The target was the SIS domain-containing protein from Klebsiella pneumoniae.

Target sequence: MSIAHQNAHTIIRDILSKQHIERVWFVGCGGSLTGFWPGKYFLDCEAKKLAVGYVTSNEFVHATPNALGKNSVVILASQQGNTAETVEAARIARQKGAATIGLVYTPGTPLCEHSDYTIEYCWARYPETVDPTQQKAAYSLWLALEVLAQTEGYAV

Starting binder sequence: GSSSSDKKKKRKRIIKLIKEAIELLKEGDDLDEEKFDKVMKELKELADETGSKFALIMYMLIMLMKAAGVDEEMLEGMLDFLDRF

Computed backbone of the complex, before any changes:
């Protein structure tokens, strides 16, 4: 069961109230995964203890990382929320005790159902030309900033 | 003072510029493009001068938010994030 939240601070605070986090996974297919690159890059550059993974949904499902567990946050994206391997990745992550955050353009979808938290990046629909990849990138950075700030005390 | 207080002044200026840029983004279609460009230029110059990776990453995030057409909750969330510094 997922809870729709647009506020990365609140999402990460709630996760950390329930479990200790040592690892973040960015998971998706194609553009959904590449859209996460800024968040991945930020953590690679700035994290001193927090580990980051950046994995296709297919690999996550069929070669599930041994490090995946209740010390993990798994951040997944599927534009239509129904990419089969990404939905299965979310299910596996939750089964392993990880906190799951699903990013979707289209709400009310299977990915949402298998995510503990949902971020809906479709709200900028008035400018029809808005690139969903850039919205995923912005949210990946915001989530990464919040995880690092709340776990490592990251500040300017 | 111009010694270690110069570092504090530059860090405070970086945070102020980031906040100004985000406040400008809240104007949406009414965004003052000239003022935004001036704020972002100074932010980039300070990032380069200080070597602050935080300033550079926030510069990139603000540019992404401008291009992506982000929602008000993200803008407010980033302002709240900055207040924790």
């Amino acid at each position: 069961m997922s809870i729709a939240h647009q506020n990365a601070h609140t999402i990460i605070r709630d996760i950390l109230s329930k479990q200790h986090i040592e690892r973040v996974w960015f998971v998706g297919c194609g553009g959904s995964l590449t859209g996460f690159w800024p968040g991945k890059y930020f953590l690679d550059c700035e994290a001193k203890k927090l580990a980051v993974g950046y994995v296709t949904s297919n690999e996550f499902v069929h070669a599930t990382p041994n490090a995946l567990g209740k010390n993990s946050v798994v951040i997944l994206a599927s534009q239509q929320g129904n990419t089969a391997e990404t939905v299965e990745a979310a299910r596996i992550a939750r089964q392993k005790g990880a906190a799951t955050i699903g990013l979707v353009y289209t709400p009310g979808t299977p990915l949402c159902e298998h995510s503990d938290y949902t971020i809906e990046y479709c709200w900028a629909r008035y400018p029809e030309t808005v690139d969903p990849t850039q919205q995923k990138a912005a949210y990946s950075l915001w989530l990464a900033l919040e995880v690092l700030a709340q776990t490592e005390g990251y500040a300017v | 003072g111009s010694s270690s207080s110069d570092k504090k002044k530059k860090r405070k200026r970086i945070i102020k510029l980031i906040k100004e840029a985000i406040e400008l983004l809240k104007e949406g279609d009414d965004l003052d493009e000239e003022k935004f460009d001036k704020v972002m230029k100074e932010l980039k110059e300070l990032a380069d001068e200080t070597g602050s990776k935080f300033a550079l990453i926030m510069y990139m995030l603000i540019m992404l938010m401008k291009a992506a057409g982000v929602d008000e909750e993200m803008l407010e969330g980033m302002l709240d994030f900055l207040d924790r510094f």

All structures and binding outcomes described here were predicted computationally, and none was measured.

## Variant 1

The starting binder served as the template, and its Met74 was changed to Ala. This helix 4 methionine had rested against target Ala138, Tyr139 and Trp142. For binding, the change was predicted to be detrimental. Ala74 reached only target Trp142, probably leaving a hydrophobic site underfilled. The template was kept.

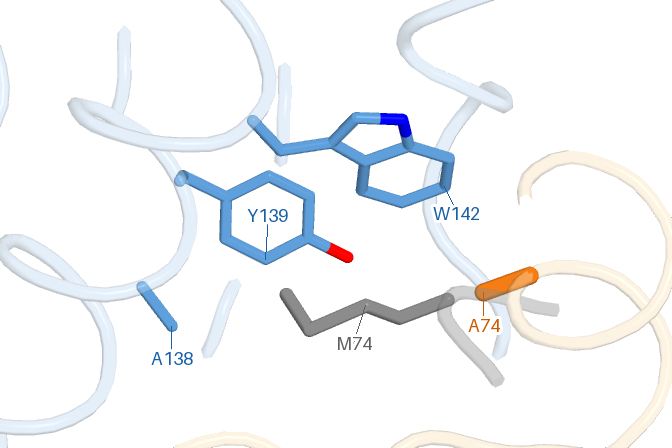
Met74 to Ala beside target Ala138, Tyr139 and Trp142, with the old side chain in gray, the new one in orange and target residues in blue. Throughout, dashed lines are the polar contacts of just the one model drawn; only those that persist from model to model count as bonds in the text.

## Variant 2

Binder Ile57, in helix 3, was changed to Ala. It had contacted target Phe42 and Leu141. Set against the template, the variant was predicted to be a much stronger binder, and it became the new template. Ala57 retained target Phe42, while binder Lys53 gained a hydrogen bond to target Tyr41 and contact with Cys45. Removing the branched side chain may have let the helix settle more comfortably.

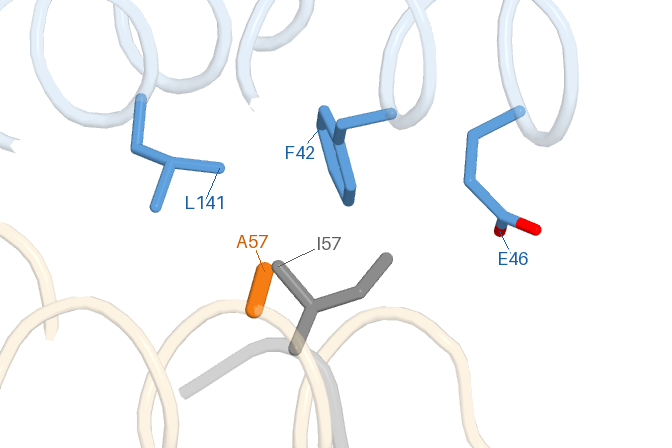
Ile57 to Ala, with target Phe42, Glu46 and Leu141.

## Variant 3

Binder Met74, lying against target Ala138, Tyr139 and Trp142, was changed to Phe. The interface was modelled to bind worse, and the change was dropped. Phe74 kept these partners and added target Trp123, but binder Asp71 lost its hydrogen bond to target Tyr139. In this pose, the rigid ring may have fitted only at its neighbor's expense.

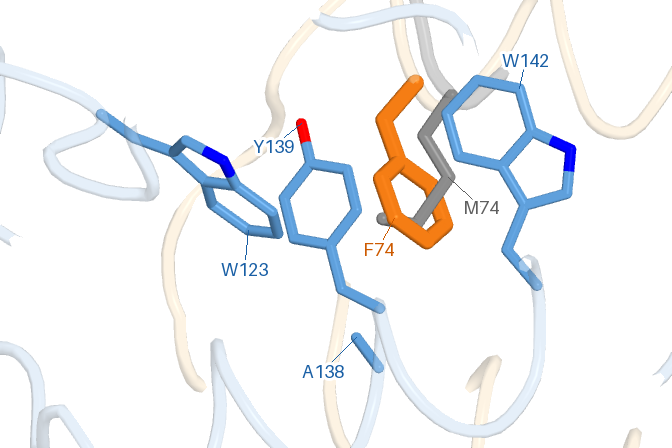
Met74 to Phe, with target Trp123, Ala138, Tyr139 and Trp142.

## Variant 4

The binder changes were Leu61 to Asn, Val70 to Met and Glu73 to Lys. Leu61, in helix 3, had contacted target Leu141, and loop residue Val70 had grazed target Arg125. Glu73, in helix 4, had touched target Gln6 and hydrogen-bonded to Asn7.

The combination was predicted to be strongly detrimental and was discarded. Asn61 lay against target Ala138 and Leu141, Met70 brushed target Trp123, and Lys73 had no consistent partner. A polar amide on a nonpolar surface and the lost hydrogen bond were both plausible costs.

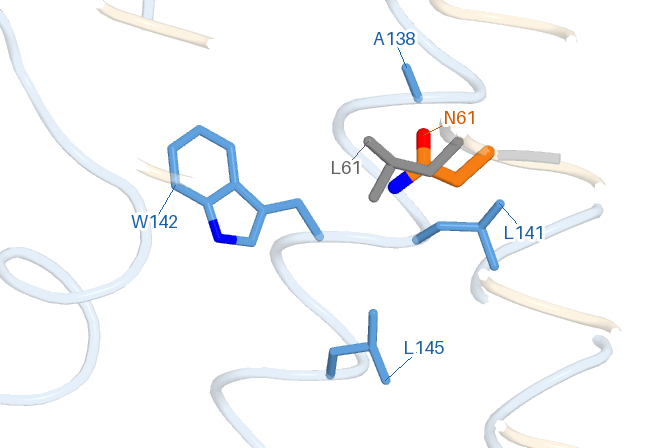
Leu61 to Asn, with target Ala138, Leu141, Trp142 and Leu145.

## Variant 5

Binder Leu61 was changed to Phe, Ala68 to Val and Glu73 to Phe. The original residues had contacted target Leu141, Gln134 and the Gln6–Asn7 pair, respectively. The variant was expected to bind more weakly than the template, which was retained.

Phe61 added target Ala138, Val68 added target Gln135, and Phe73 met target Gln6 and Trp123 but lost the bond to Asn7. Binder Leu64 lost target Ala138, suggesting that the combined bulk disturbed the fit.

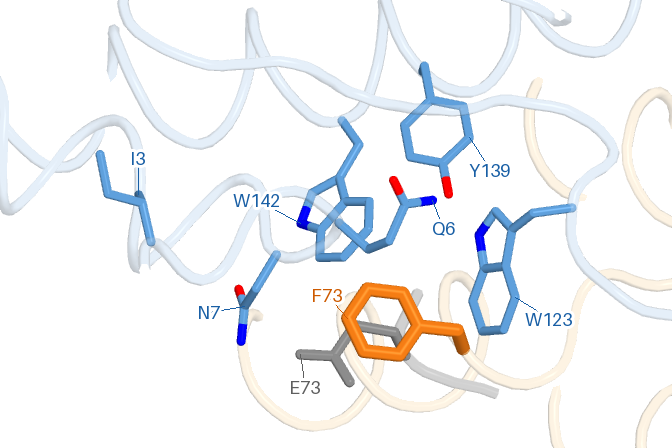
Glu73 to Phe, with target Ile3, Gln6, Asn7, Trp123, Tyr139 and Trp142.

## Variant 6

Binder Gly69, in the loop between helices 3 and 4, was changed to Asn. It had lightly touched target Tyr126. The interface was computed to bind much worse, so the template stood. Asn69 only grazed target Arg125, and binder Asp71 lost its hydrogen bond to target Tyr139. In this setting, replacing the flexible glycine may have disturbed the loop without supplying a compensating bond.

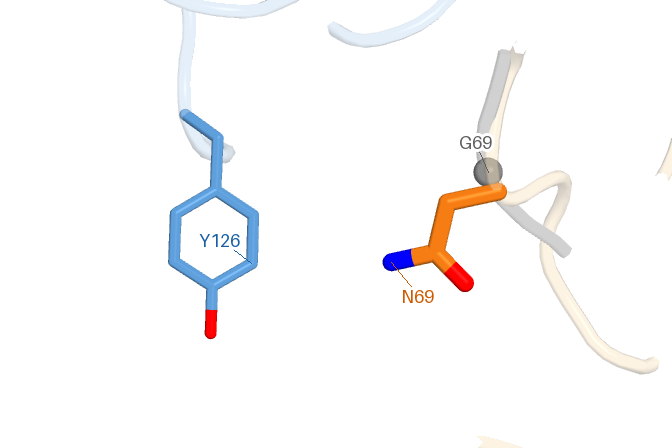
Gly69 to Asn, with target Tyr126.

## Variant 7

The changes, all in binder helix 3, were Phe54 to Trp, Met58 to Asn and Ala68 to Gly. Phe54 had contacted target Leu145, Tyr154 and Val156, Met58 had skimmed target Leu145, and Ala68 had touched target Gln134.

Together they were predicted to be detrimental and were not retained. Gly68 made a backbone hydrogen bond to target Gln135, but neither Trp54 nor Asn58 held target Leu145. Reduced nonpolar coverage, or a helix loosened by glycine, could have been responsible.

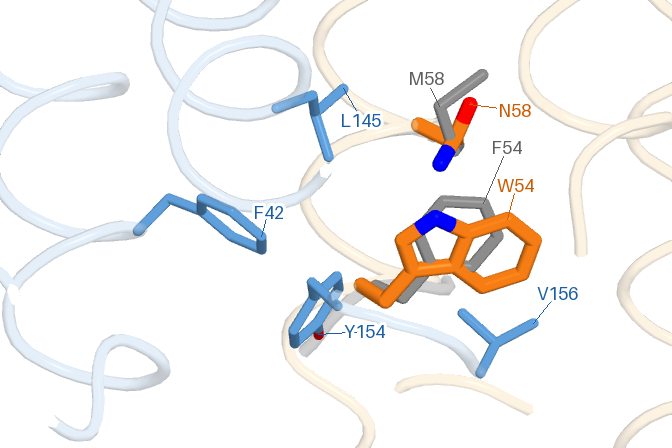
Phe54 to Trp and Met58 to Asn, with target Phe42, Leu145, Tyr154 and Val156.

## Variant 8

Binder Leu61, which rested on target Leu141, was changed to Arg. The variant was predicted to be a far weaker binder than the template and was set aside. Its placement on the target was too uncertain for contacts to be assigned. A long, charged side chain was probably hard to accommodate on this hydrophobic patch.

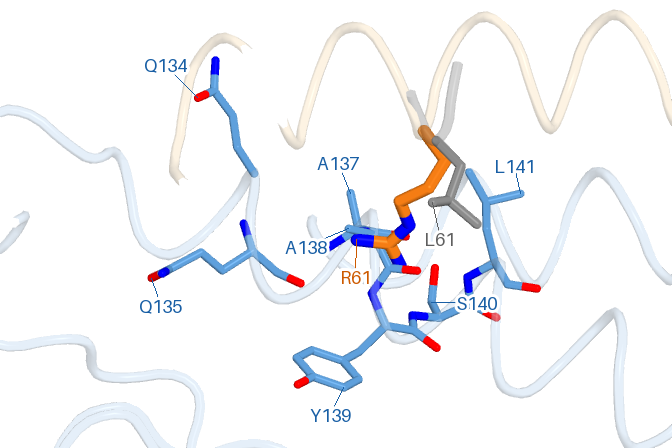
Leu61 to Arg, laid onto the template's pose, with target Gln134, Gln135 and Ala137 through Leu141.

## Variant 9

Binder Arg11 was changed to Lys, Met78 to Val and Phe85 to Gln. Arg11, in helix 1, had touched target Val156, and the terminal Phe85 had touched target Ala155 and Val156. Met78, in helix 4, had lacked a stable partner.

The interface was modelled to bind better, and all three changes entered the template. Lys11 and Gln85 each contacted target Val156 and hydrogen-bonded to its backbone, while Val78 remained unengaged. Satisfying that polar backbone may have helped, although no change was tested alone.

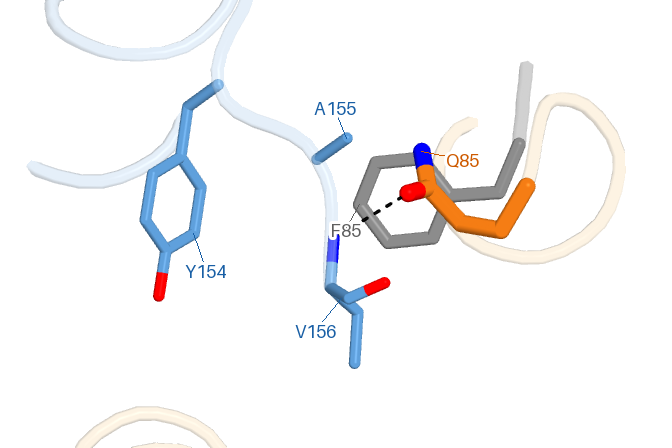
Phe85 to Gln, with target Tyr154, Ala155 and Val156.

## Variant 10

The binder changes were Lys53 to Arg, Phe54 to Arg and Gly69 to Asn. Lys53, in helix 3, had hydrogen-bonded to target Tyr41 and touched Cys45 and Glu46. Phe54 had covered target Leu145, Tyr154 and Val156, and Gly69 had brushed target Tyr126.

This set was predicted to be detrimental for binding, and the template was kept. Arg53 formed a salt bridge with target Glu46, Arg54 bonded to the backbone of target Ala155, and Asn69 made only glancing contacts. However, position 54 lost target Leu145, and binder Lys11 and Ile15 no longer lay against target Val156. The new polar bonds apparently did not repay the lost packing.

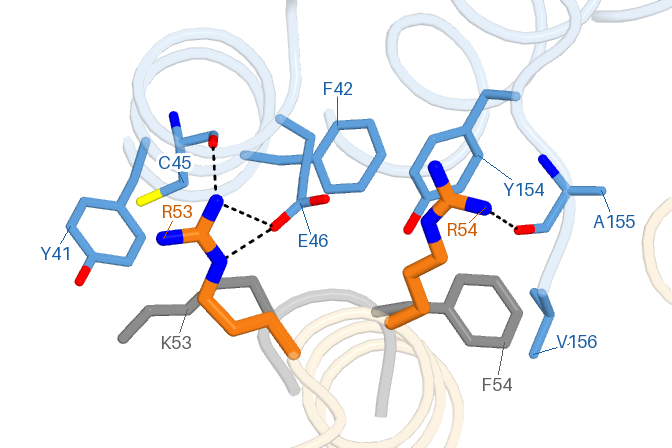
Phe54 to Arg and Lys53 to Arg, with target Tyr41, Phe42, Cys45, Glu46 and Tyr154 through Val156.

## Variant 11

Binder Val39, a helix 2 residue without persistent target contact, was changed to Thr. The variant was predicted to be roughly equivalent to the template as a binder and was not adopted. Thr39 also stayed clear of the target, as might be expected of a similarly shaped residue away from the interface.

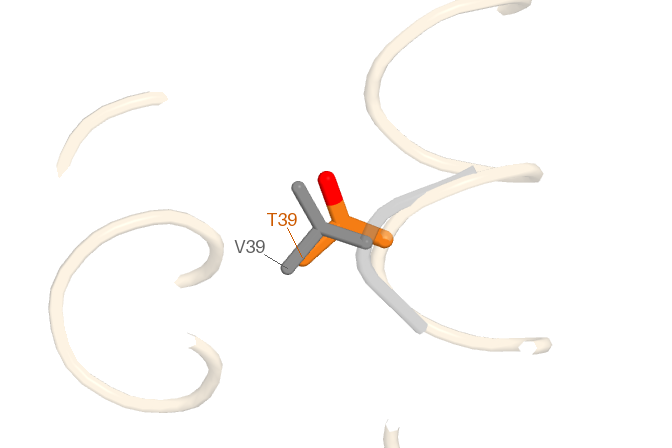
Val39 to Thr, with no target residue near enough to be drawn.

## Variant 12

Binder Lys11 was changed to Arg, Asp71 to Pro and Gln85 to Phe. Lys11 and Gln85 had bonded to the backbone of target Val156, and loop residue Asp71 had bonded to target Tyr139. The interface was computed to bind much worse, leaving the template in place.

Arg11 preserved its hydrogen bond, whereas Pro71 lay against target Trp123 and Phe85 against target Tyr154 through Val156, both without one. These losses, or proline's constraint on the loop, may have caused the decline.

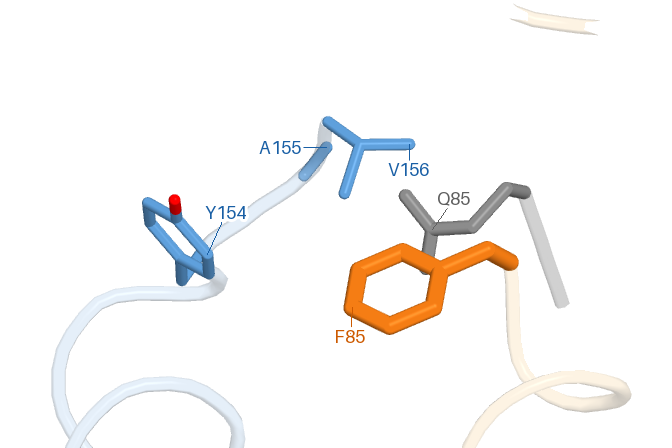
Gln85 to Phe, with target Tyr154, Ala155 and Val156.

## Variant 13

The binder changes were Ser52 to Asn, Gly69 to Asn and Met74 to Phe. Ser52, in the loop before helix 3, had lacked a regular partner. Gly69 had grazed target Tyr126, and Met74 had contacted target Ala138, Tyr139 and Trp142.

The combination was predicted to be beneficial and became the template. The binder shifted on the target, with Asn52 brushing target Val156 and Phe74 keeping the methionine's partners. Asn69 formed a backbone-to-backbone hydrogen bond with target Arg125 and also bonded to Thr129. Binder Asp29 gained target Tyr126, and the backbone of binder Phe54 bonded to target Tyr154.

Asn69 and Phe74 had each been unfavorable alone in an earlier template. Their success here probably depended on the shifted pose, and no single change could be credited.

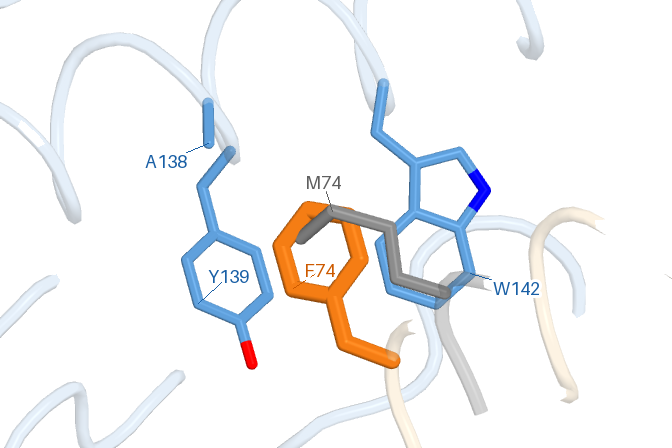
Met74 to Phe, with target Ala138, Tyr139 and Trp142.

## Variant 14

Binder Gly28, a loop residue in marginal contact with target Arg125, was changed to Ala. Set against the template, the variant was expected to bind about equally and was not carried forward. Ala28 had no lasting partner. Binder Asn69 lost its bonds to target Arg125 and Thr129 but met Val130, while binder Asp71 replaced Asp29 against target Tyr126. This edge of the interface seemed able to exchange contacts at little cost.

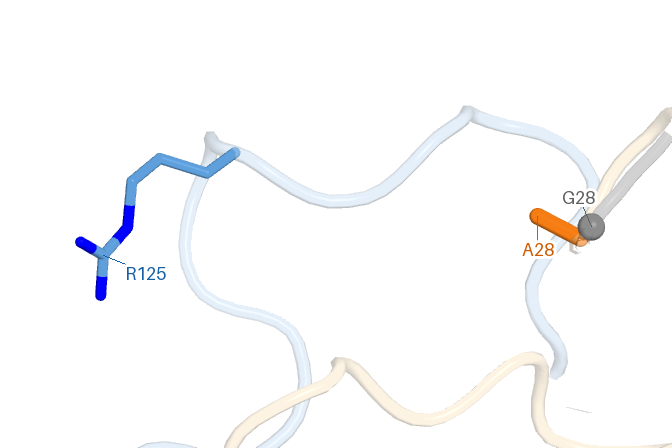
Gly28 to Ala, with target Arg125.

## Variant 15

Binder Leu25 was changed to Tyr, Leu61 to Asp and Gln85 to Leu. Leu25, in helix 1, had skimmed target Arg125, and Leu61 had contacted target Ala138 and Leu141. Gln85 had touched target Ala155 and bonded to the Val156 backbone.

The interface was modelled to bind far worse, and the variant was discarded. Tyr25 gained a backbone hydrogen bond to target Arg125, but Leu85 merely touched target Val156 and Asp61 retained only target Leu141. A carboxylate on this nonpolar surface was a likely liability, consistent with variant 8, although it was not isolated.

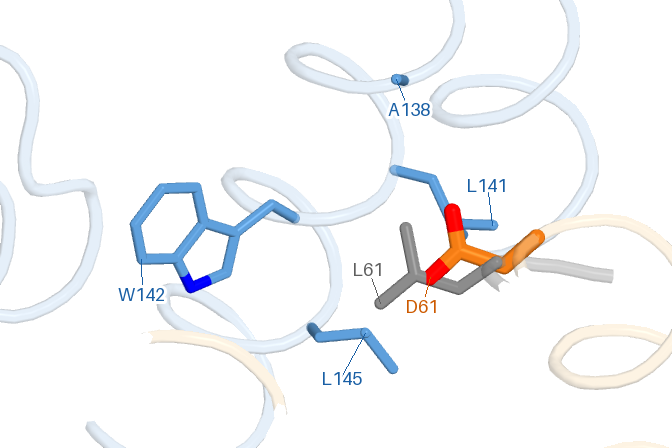
Leu61 to Asp, with target Ala138, Leu141, Trp142 and Leu145.

## Variant 16

The binder changes were Asp29 to Lys, Ala68 to Gly and Arg84 to Ser. Loop residue Asp29 had hydrogen-bonded to target Tyr126, and Ala68 had contacted target Gln134 and bonded through its backbone to Gln135. Arg84, in helix 4, had made a hydrogen bond to target His9 and a salt bridge with Glu146.

The set was predicted to be strongly detrimental and was dropped. The binder moved, Lys29 and Ser84 had no reliable partners, and Gly68 only brushed target Gln134. Removing several polar anchors at once probably undermined the pose.

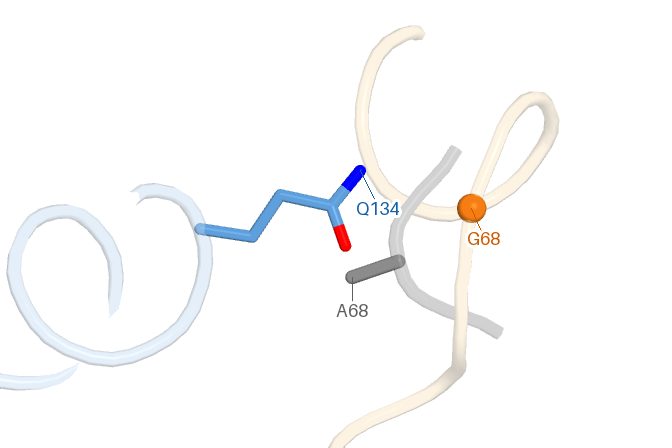
Ala68 to Gly, with the old binder laid onto the new pose and target Gln134 drawn.

## Variant 17

Binder Lys11 was changed to Arg, Phe54 to Leu and Phe74 to Met. Lys11 had touched target Val156, Phe54 had covered target Tyr154 through Val156, and Phe74 had contacted target Ala138, Tyr139 and Trp142.

The variant was predicted to be a weaker binder than the template, which was retained. Each replacement kept its predecessor's partners, so the local contacts explained little. Elsewhere, binder Ile14 lost contact with target Val156 and binder Gln85 lost its bond to that residue, possibly reflecting a looser fit.

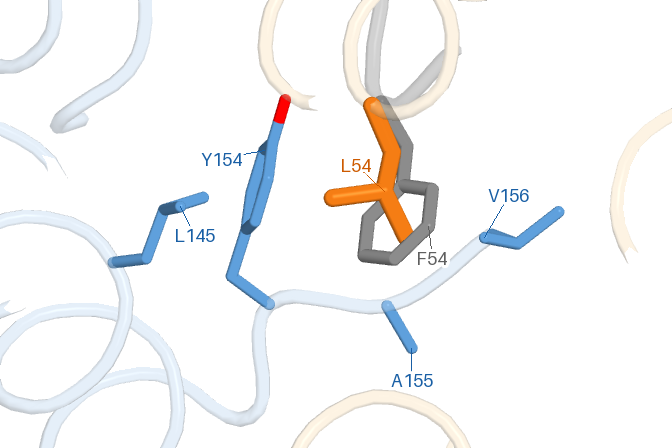
Phe54 to Leu, with target Leu145, Tyr154, Ala155 and Val156.

## Variant 18

Binder Phe74, seated against target Ala138, Tyr139 and Trp142, was changed to Leu. The interface was computed to bind much worse, and the change was not kept. Leu74 retained the target's Tyr139 and Trp142 but lost Ala138, as alanine had. The branched side chain probably could not span the site as phenylalanine or methionine did.

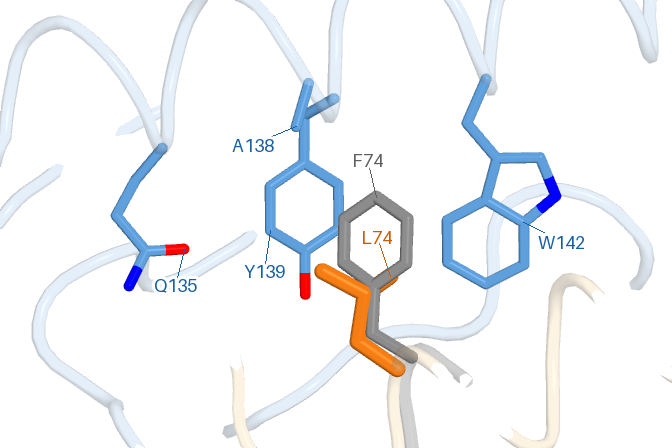
Phe74 to Leu, with target Gln135, Ala138, Tyr139 and Trp142.

## Final design and target preferences

Variant 13 was the best design overall, with a confidently modelled interface and much stronger predicted binding than the starting binder. It carried Arg11 to Lys, Ser52 to Asn, Ile57 to Ala, Gly69 to Asn, Met74 to Phe, Met78 to Val and Phe85 to Gln.

Final binder sequence: GSSSSDKKKKKKRIIKLIKEAIELLKEGDDLDEEKFDKVMKELKELADETGNKFALAMYMLIMLMKAANVDEEFLEGVLDFLDRQ

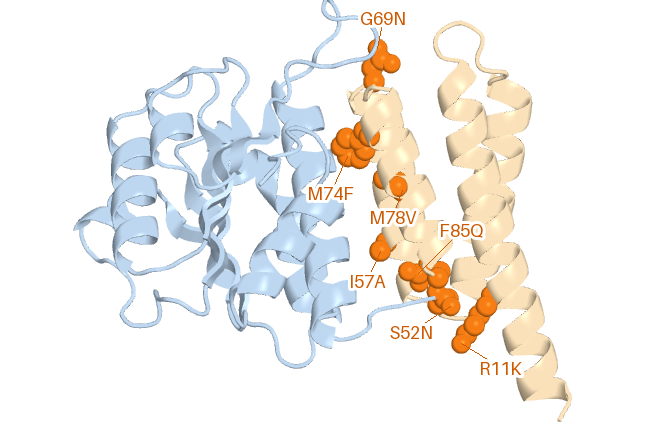
The final complex, with the target in pale blue, the binder in pale orange and side chains differing from the start as orange spheres.

The predictions favored a closely fitted nonpolar core on binder helices 3 and 4. Position 57 did best as a small alanine facing target Phe42, while Leu61 and Leu64 covered target Ala138 and Leu141. Position 74 needed to span target Ala138, Tyr139 and Trp142, with methionine preferred in an earlier template and phenylalanine serving in the final pose. Binder Phe54 lay along target Tyr154 through Val156, and binder Phe81 against target Leu145, Glu146 and Ala149.

Around this core, the favored design placed polar partners: binder Arg84 for target His9 and Glu146, Gln85 for the target Val156 backbone, Asp29 for target Tyr126 and, in the final pose only, Asn69 for target Arg125 and Thr129. Support for most of these came from combined changes.

The predictions argued against charge at binder position 61, isoleucine's bulk at 57, and alanine or leucine at 74. Less directly, they also disfavored a polar residue at 61, replacing Phe54 or Ala68, and giving up the surrounding hydrogen bonds for additional nonpolar contact.